Target: polyketide cyclase/dehydrase from Actinomycetes

Target sequence: MPNVTVSKELPVSKEQAWALLTDLSRYEEWLSLHQGWRSELPAELSQGAKVTEIIAIMGMANKIEWNFDSYEAPSTVRMSGTGMAGVKIAFTLSVQENGSGSAASIDADFSGQMVVGAIGTAIAKTARKELEQSLDTFAGLLG

Starting minibinder, the first reference: DEVAAFFRFVLRFYRDSIERLRRRFRGDPLLARFREAVARFRARFEEVARRGITPADQEELFRMEREASDYLLRLEAQ

Every structure and binding outcome described here is a computational prediction, not a measurement.

## Mutant 1

The binder's A5 (helix 1) grazes target M84, and its F62 (helix 3) rests against target M114. Does A5→R/F62→M leave binding intact?

Yes, and it improves predicted binding, so this mutant becomes the reference. R5 lies against target M84 and hydrogen-bonds to the A61 backbone, while binder M62 keeps the M114 contact. Arginine's long stem and polar tip may suit this spot, but neither replacement is tested alone.

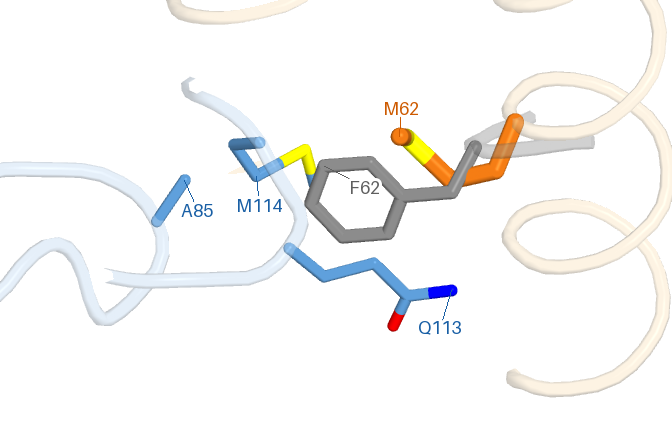
F62→M near target A85, Q113 and M114, with the old side chain gray, the new one orange and target residues blue. Throughout, dashed lines are the polar contacts of just the one model drawn; the text follows the consensus of the predictions, so the two can differ.

## Mutant 2

Binder R5 engages target A61 and M84, while L73 (helix 3) touches target A118. Is the interaction likely to be reinforced by R5→F/L73→H?

No, it is likely undermined, and the reference stays. H73 still meets A118, but F5 only brushes target M60 and M84. Binder Q58 gains target M114, while F13 loses target M58 and L72 loses target A118. Phenylalanine cannot supply arginine's hydrogen bond, which may contribute.

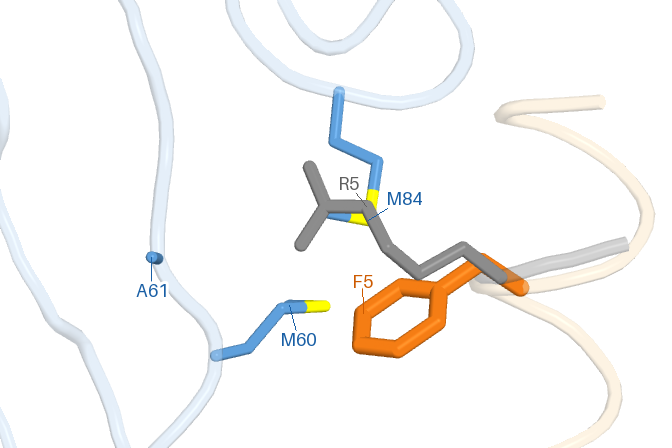
R5→F beside target M60, A61 and M84.

## Mutant 3

In helix 1, binder F6 contacts target M84, A85 and M114, and binder F7 just reaches M114. Does F6→W/F7→Y weaken or strengthen the association?

It strengthens the predicted association, and both replacements carry forward. W6 keeps the old contacts and adds target I119, and Y7 settles against M114, although binder V10 and M62 lose I119 and M114, respectively. The larger aromatic side chains plausibly fill this hydrophobic patch better.

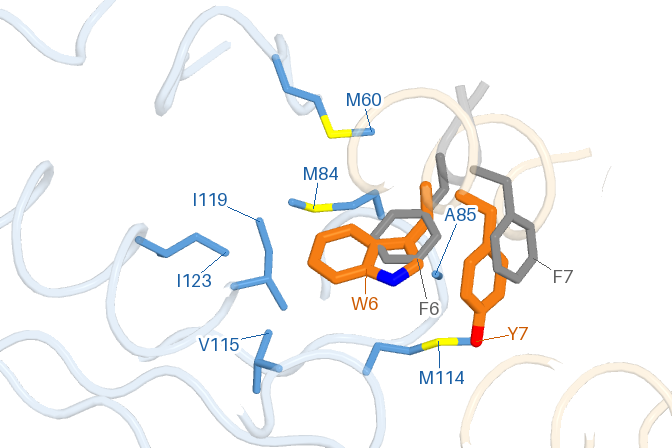
F6→W/F7→Y among target M84, A85, M114 and I119.

## Mutant 4

Binder E2 touches target A85 and hydrogen-bonds to its backbone. Further along helix 1, F9 covers target M58, M60 and I119. Does E2→I/F9→L leave binding intact?

No, it greatly impairs predicted binding. I2 meets target M84 but makes no hydrogen bond, L9 misses I119, and binder F13 loses target M58. Both the lost polar anchor and the reduced hydrophobic coverage could matter.

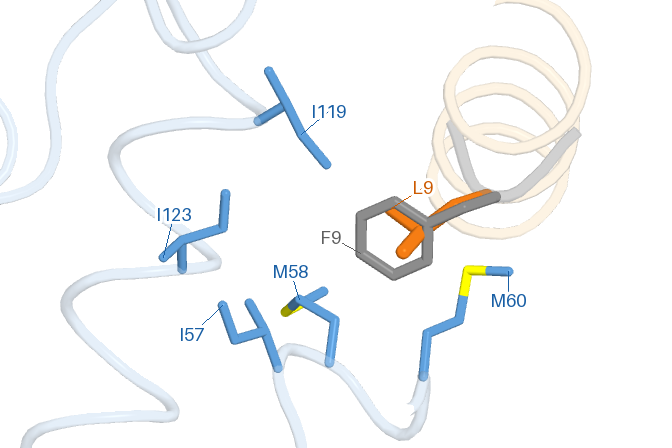
F9→L near target M58, M60 and I119.

## Mutant 5

Binder R12 (helix 1) has no consistent target contact, and E65 (helix 3) only skims target I119. Is the interaction likely to be reinforced by R12→E/E65→Q?

No, it is likely undermined severely. The mutant cannot be placed reliably on the target. Both replacements alter charge, but the sparse original contacts do not explain the loss.

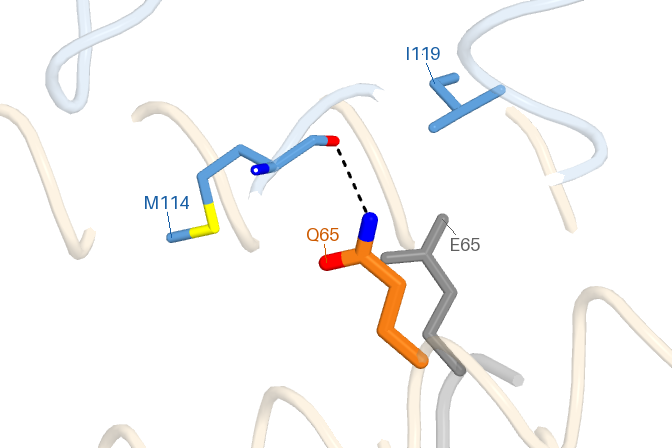
E65→Q near target M114 and I119.

## Mutant 6

Binder W6 nestles among target M84, A85, M114 and I119, while S69 in the binder's helix 3 hydrogen-bonds to the target's A118 backbone. Does W6→V/S69→E weaken or strengthen the association?

It weakens the predicted association sharply, leaving no dependable binding arrangement. Valine offers far less surface than tryptophan, and glutamate is longer than serine and charged, so either could disrupt the fit.

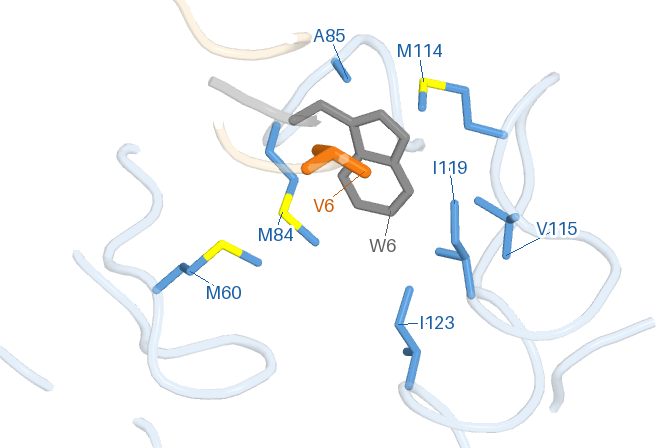
W6→V among target M84, A85, M114 and I119.

## Mutant 7

Binder R5 and S69 hydrogen-bond to the target backbone at A61 and A118, respectively. Does R5→F/S69→V leave binding intact?

No, predicted binding is badly impaired, and the binder's position becomes uncertain. Neither new side chain can form those hydrogen bonds, so helices 1 and 3 may each lose an anchor.

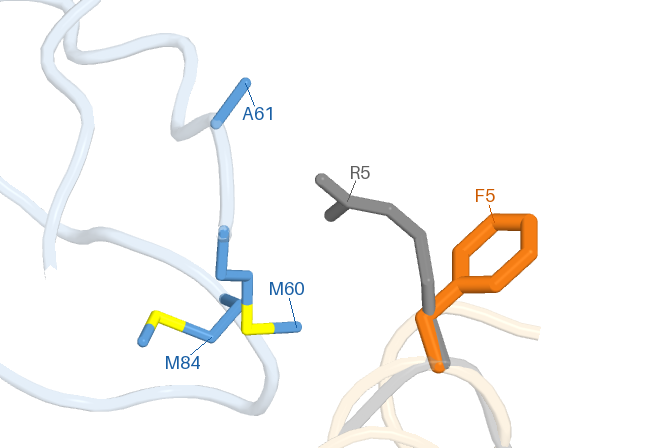
R5→F near target M60, A61 and M84, with the mutant superimposed on the reference's pose.

## Mutant 8

In helix 3, binder M62 leans on target Q113, and E65 grazes target I119. Is the interaction likely to be reinforced by M62→L/E65→R?

No, it is likely undermined by a wide margin. No trustworthy complex emerges, so the cause stays open. Leucine's branching and the charge reversal at position 65 are both candidates.

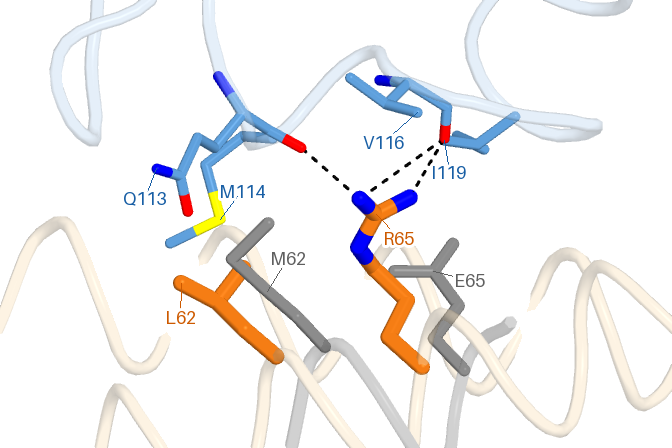
M62→L/E65→R near target Q113, M114, V116 and I119.

## Mutant 9

Binder R5 bonds to target A61, M62 meets target Q113, and E65 lightly touches target I119. Does R5→F/M62→T/E65→W weaken or strengthen the association?

It greatly weakens the computed association, and no clear binding mode remains. Losing arginine's hydrogen bond may hurt, as may reshaping the face of helix 3, but these effects cannot be separated.

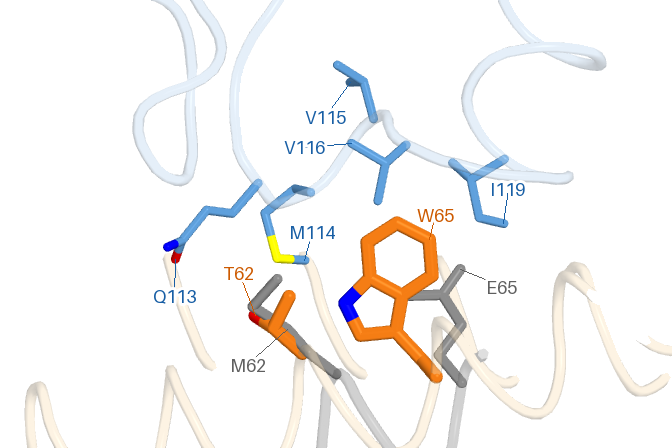
M62→T/E65→W near target Q113, M114, V116 and I119.

## Mutant 10

Binder V10 (helix 1) has no lasting target contact. In helix 3, Q58 brushes target M114 and L73 rests on target A118. Does V10→I/Q58→Y/L73→E leave binding intact?

No, it impairs predicted binding. I10 and Y58 make no consistent contact, while E73 meets target G117 and A118. A charged group may be poorly suited to these small, uncharged residues, though the other replacements could contribute.

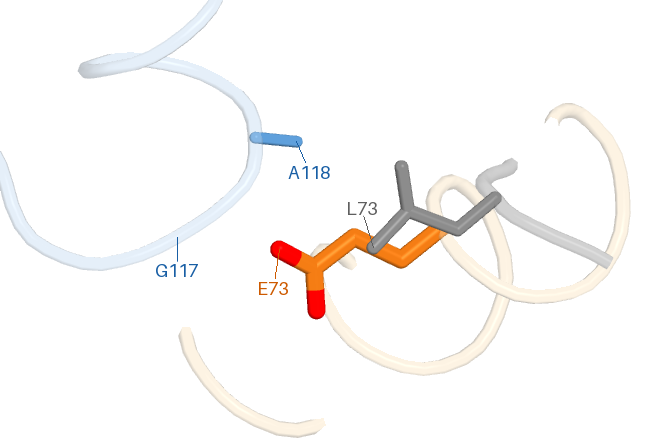
L73→E beside target G117 and A118.

## Mutant 11

Binder W6 spans target M84, A85, M114 and I119, whereas binder Q58 hardly reaches M114. Is the interaction likely to be reinforced by W6→I/Q58→Y?

No, it is likely undermined heavily, and the binder finds no convincing placement. As in mutant 6, a smaller, branched side chain replaces tryptophan, suggesting that hydrophobicity alone is insufficient there. Neither mutant isolates that position.

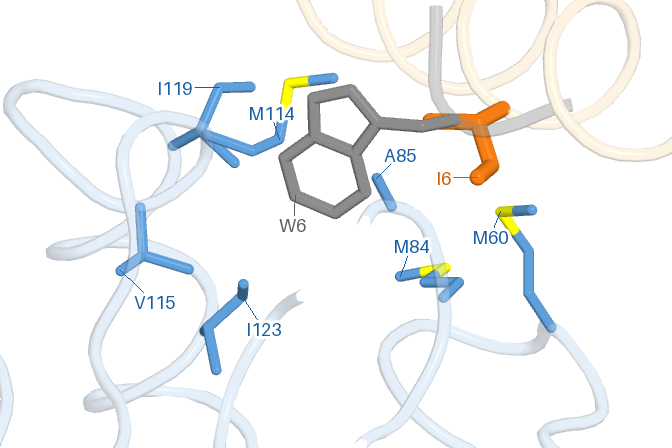
W6→I among target M84, A85, M114 and I119.

## Mutant 12

Binder W6 fills the patch around target M84 and M114, and binder S69 bonds to the target's A118 backbone. Does W6→F/S69→M weaken or strengthen the association?

It weakens the modelled association drastically, leaving the complex ill defined. Earlier references form an interface with F6, so suspicion falls more on M69, which lacks serine's hydroxyl and needs more room.

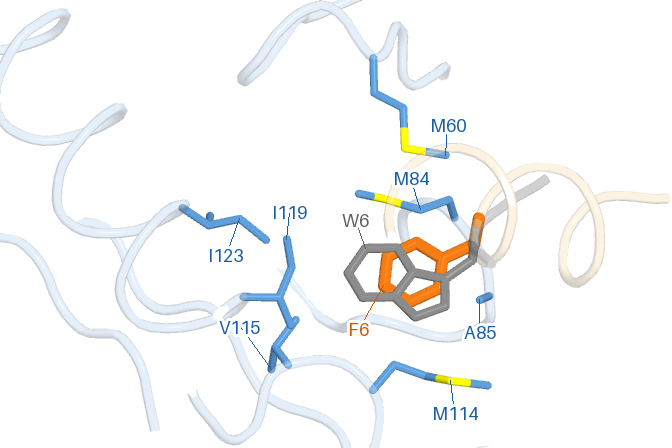
W6→F near target M84, A85, M114 and I119, with the mutant superimposed on the reference's pose.

## Mutant 13

Binder F9 contacts target M58, M60 and I119, and binder Q58 skims target M114. Does F9→L/Q58→G leave binding intact?

No, predicted binding is impaired. G58 makes no stable contact, although binder W6 gains target V87 and M62 regains target M114. As in mutant 4, L9 misses I119 and binder F13 loses target M58. The repetition suggests that leucine cannot cover this surface as the ring does.

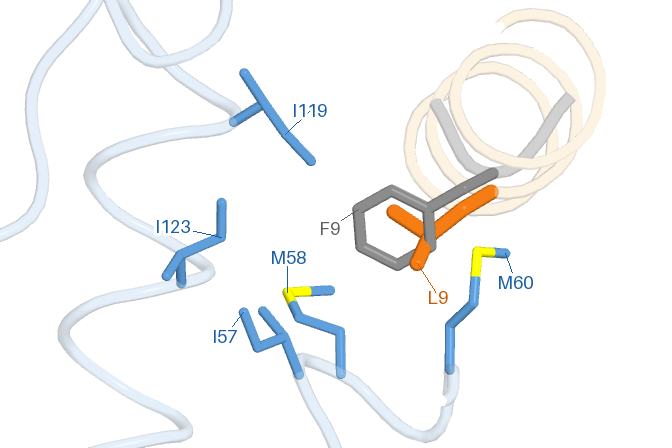
F9→L near target M58, M60 and I119.

## Mutant 14

Binder E2 touches and hydrogen-bonds to target A85, and Y7 lies against target M114. Is the interaction likely to be reinforced by E2→D/Y7→V?

No, it is likely left about as it is, and the reference stays. D2 keeps the backbone bond and touches target M84. V7 loses M114, but binder M62 picks it up, and L73 adds target G117. A shorter acid seems adequate, and the ring at position 7 appears dispensable here.

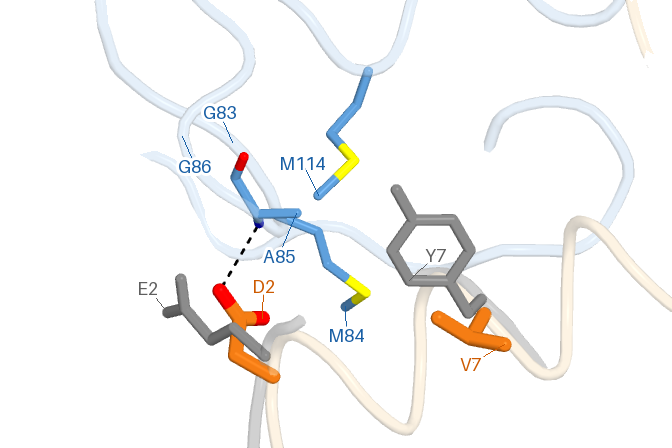
E2→D/Y7→V near target M84, A85 and M114.

## Mutant 15

Binder R5 bonds to the target's A61 backbone, and F9 sits against target M58, M60 and I119. Does R5→Y/F9→Y weaken or strengthen the association?

It weakens the predicted association. Y9 keeps those contacts and adds a hydrogen bond to the target's M58 backbone, and binder V10 regains I119. Y5 rests on target M60 and M84 but lacks the A61 bond, a loss that may outweigh the gains.

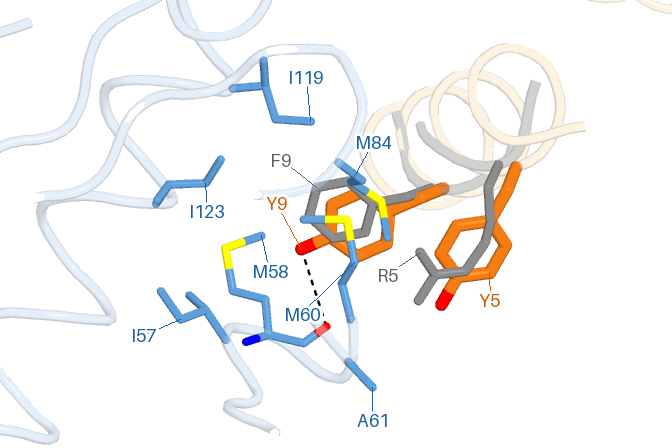
R5→Y/F9→Y near target M58, M60, A61, M84 and I119.

## Mutant 16

Binder V3 (helix 1), F41 and E46 (both helix 2) have no persistent target contacts. Does V3→I/F41→L/E46→D leave binding intact?

Yes, and it improves predicted binding, making this mutant the reference. I3 now reaches target A85, while L41 and D46 stay off the interface. Isoleucine's extra carbon may extend the hydrophobic contact, but indirect effects from helix 2 are also possible.

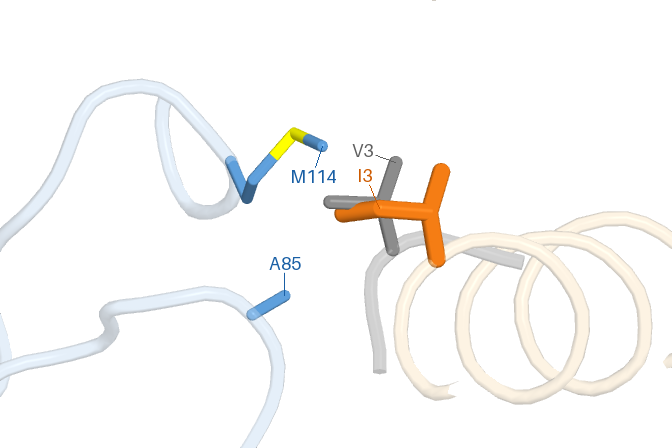
V3→I near target A85 and M114.

## Mutant 17

In this reference, binder R5 engages target A61 and M84, and binder W6 contacts target M60, M84, A85, M114 and I119. Binder Q58 also meets M114. Is the interaction likely to be reinforced by R5→I/W6→L/Q58→W?

No, it is likely undermined severely. I5 keeps M84 but loses the A61 bond, and L6 retains only A85. Binder W58, M62 and E65 all touch target M114, apparently without making up for the losses in helix 1.

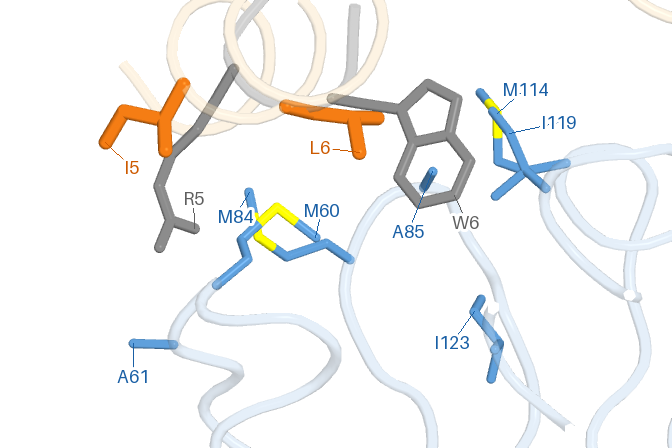
R5→I/W6→L near target M60, A61, M84, A85, M114 and I119.

## Mutant 18

Binder E2 touches target M84 and bonds to the A85 backbone. Binder R66 (helix 3) touches target V116 and bonds to the Q113 backbone. Does E2→R/R66→I weaken or strengthen the association?

It greatly weakens the predicted association, with no reliable placement on the target. Reversing one charge and removing another plausibly costs both backbone bonds.

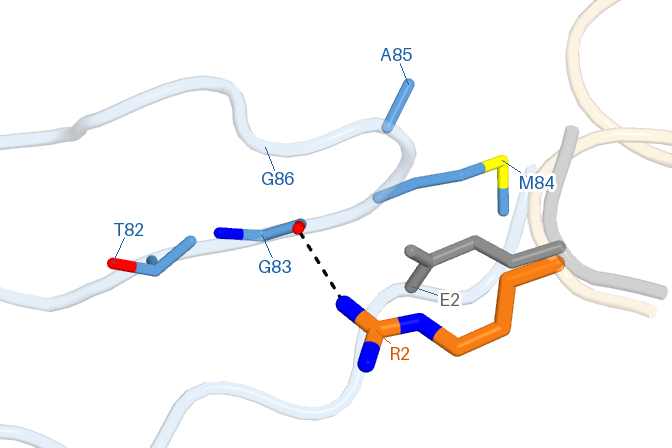
E2→R near target G83, M84, A85 and G86.

## What the predictions favor

Mutant 16 is the best design overall, with a confidently modelled interface and far better predicted binding than the start. It carries V3→I/A5→R/F6→W/F7→Y/F41→L/E46→D/F62→M.

Final sequence: DEIARWYRFVLRFYRDSIERLRRRFRGDPLLARFREAVARLRARFDEVARRGITPADQEELMRMEREASDYLLRLEAQ

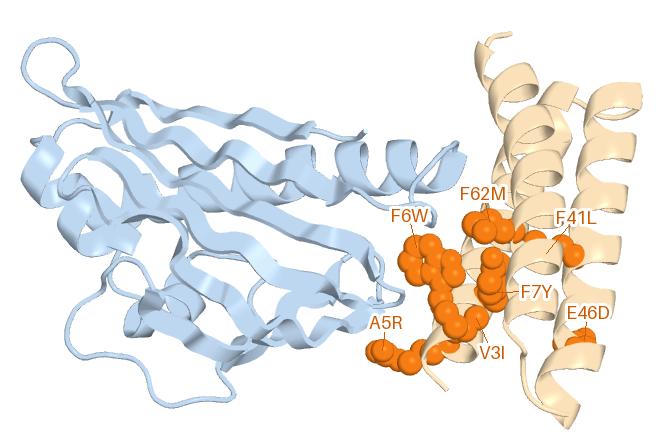
The final complex, with the target pale blue, the binder pale orange and side chains that differ from the start as orange spheres.

The predictions favor broad aromatic side chains on binder helix 1 against the target's methionine-rich surface. Binder W6 covers target M60, M84, A85, M114 and I119, while binder F9 and F13 extend the coverage across target M58 and the helix bearing I119. At the edges, aliphatic I3 meets target A85, and binder L72 and L73 meet target A118. Binder position 7 appears more forgiving.

Around this core, they favor polar side chains that bond to the target backbone: an acid at binder position 2 for A85, R5 for A61, R66 for Q113 and the small S69 for A118. Binder R12 also bonds to target M58 in the final design.

Because replacements come in groups, individual preferences remain inferences. Still, the predictions argue against shrinking binder W6 or F9, giving up the backbone bonds or making L73 polar. They also suggest caution at binder E65, since every mutant that replaces it fares far worse despite its slight contact with the target.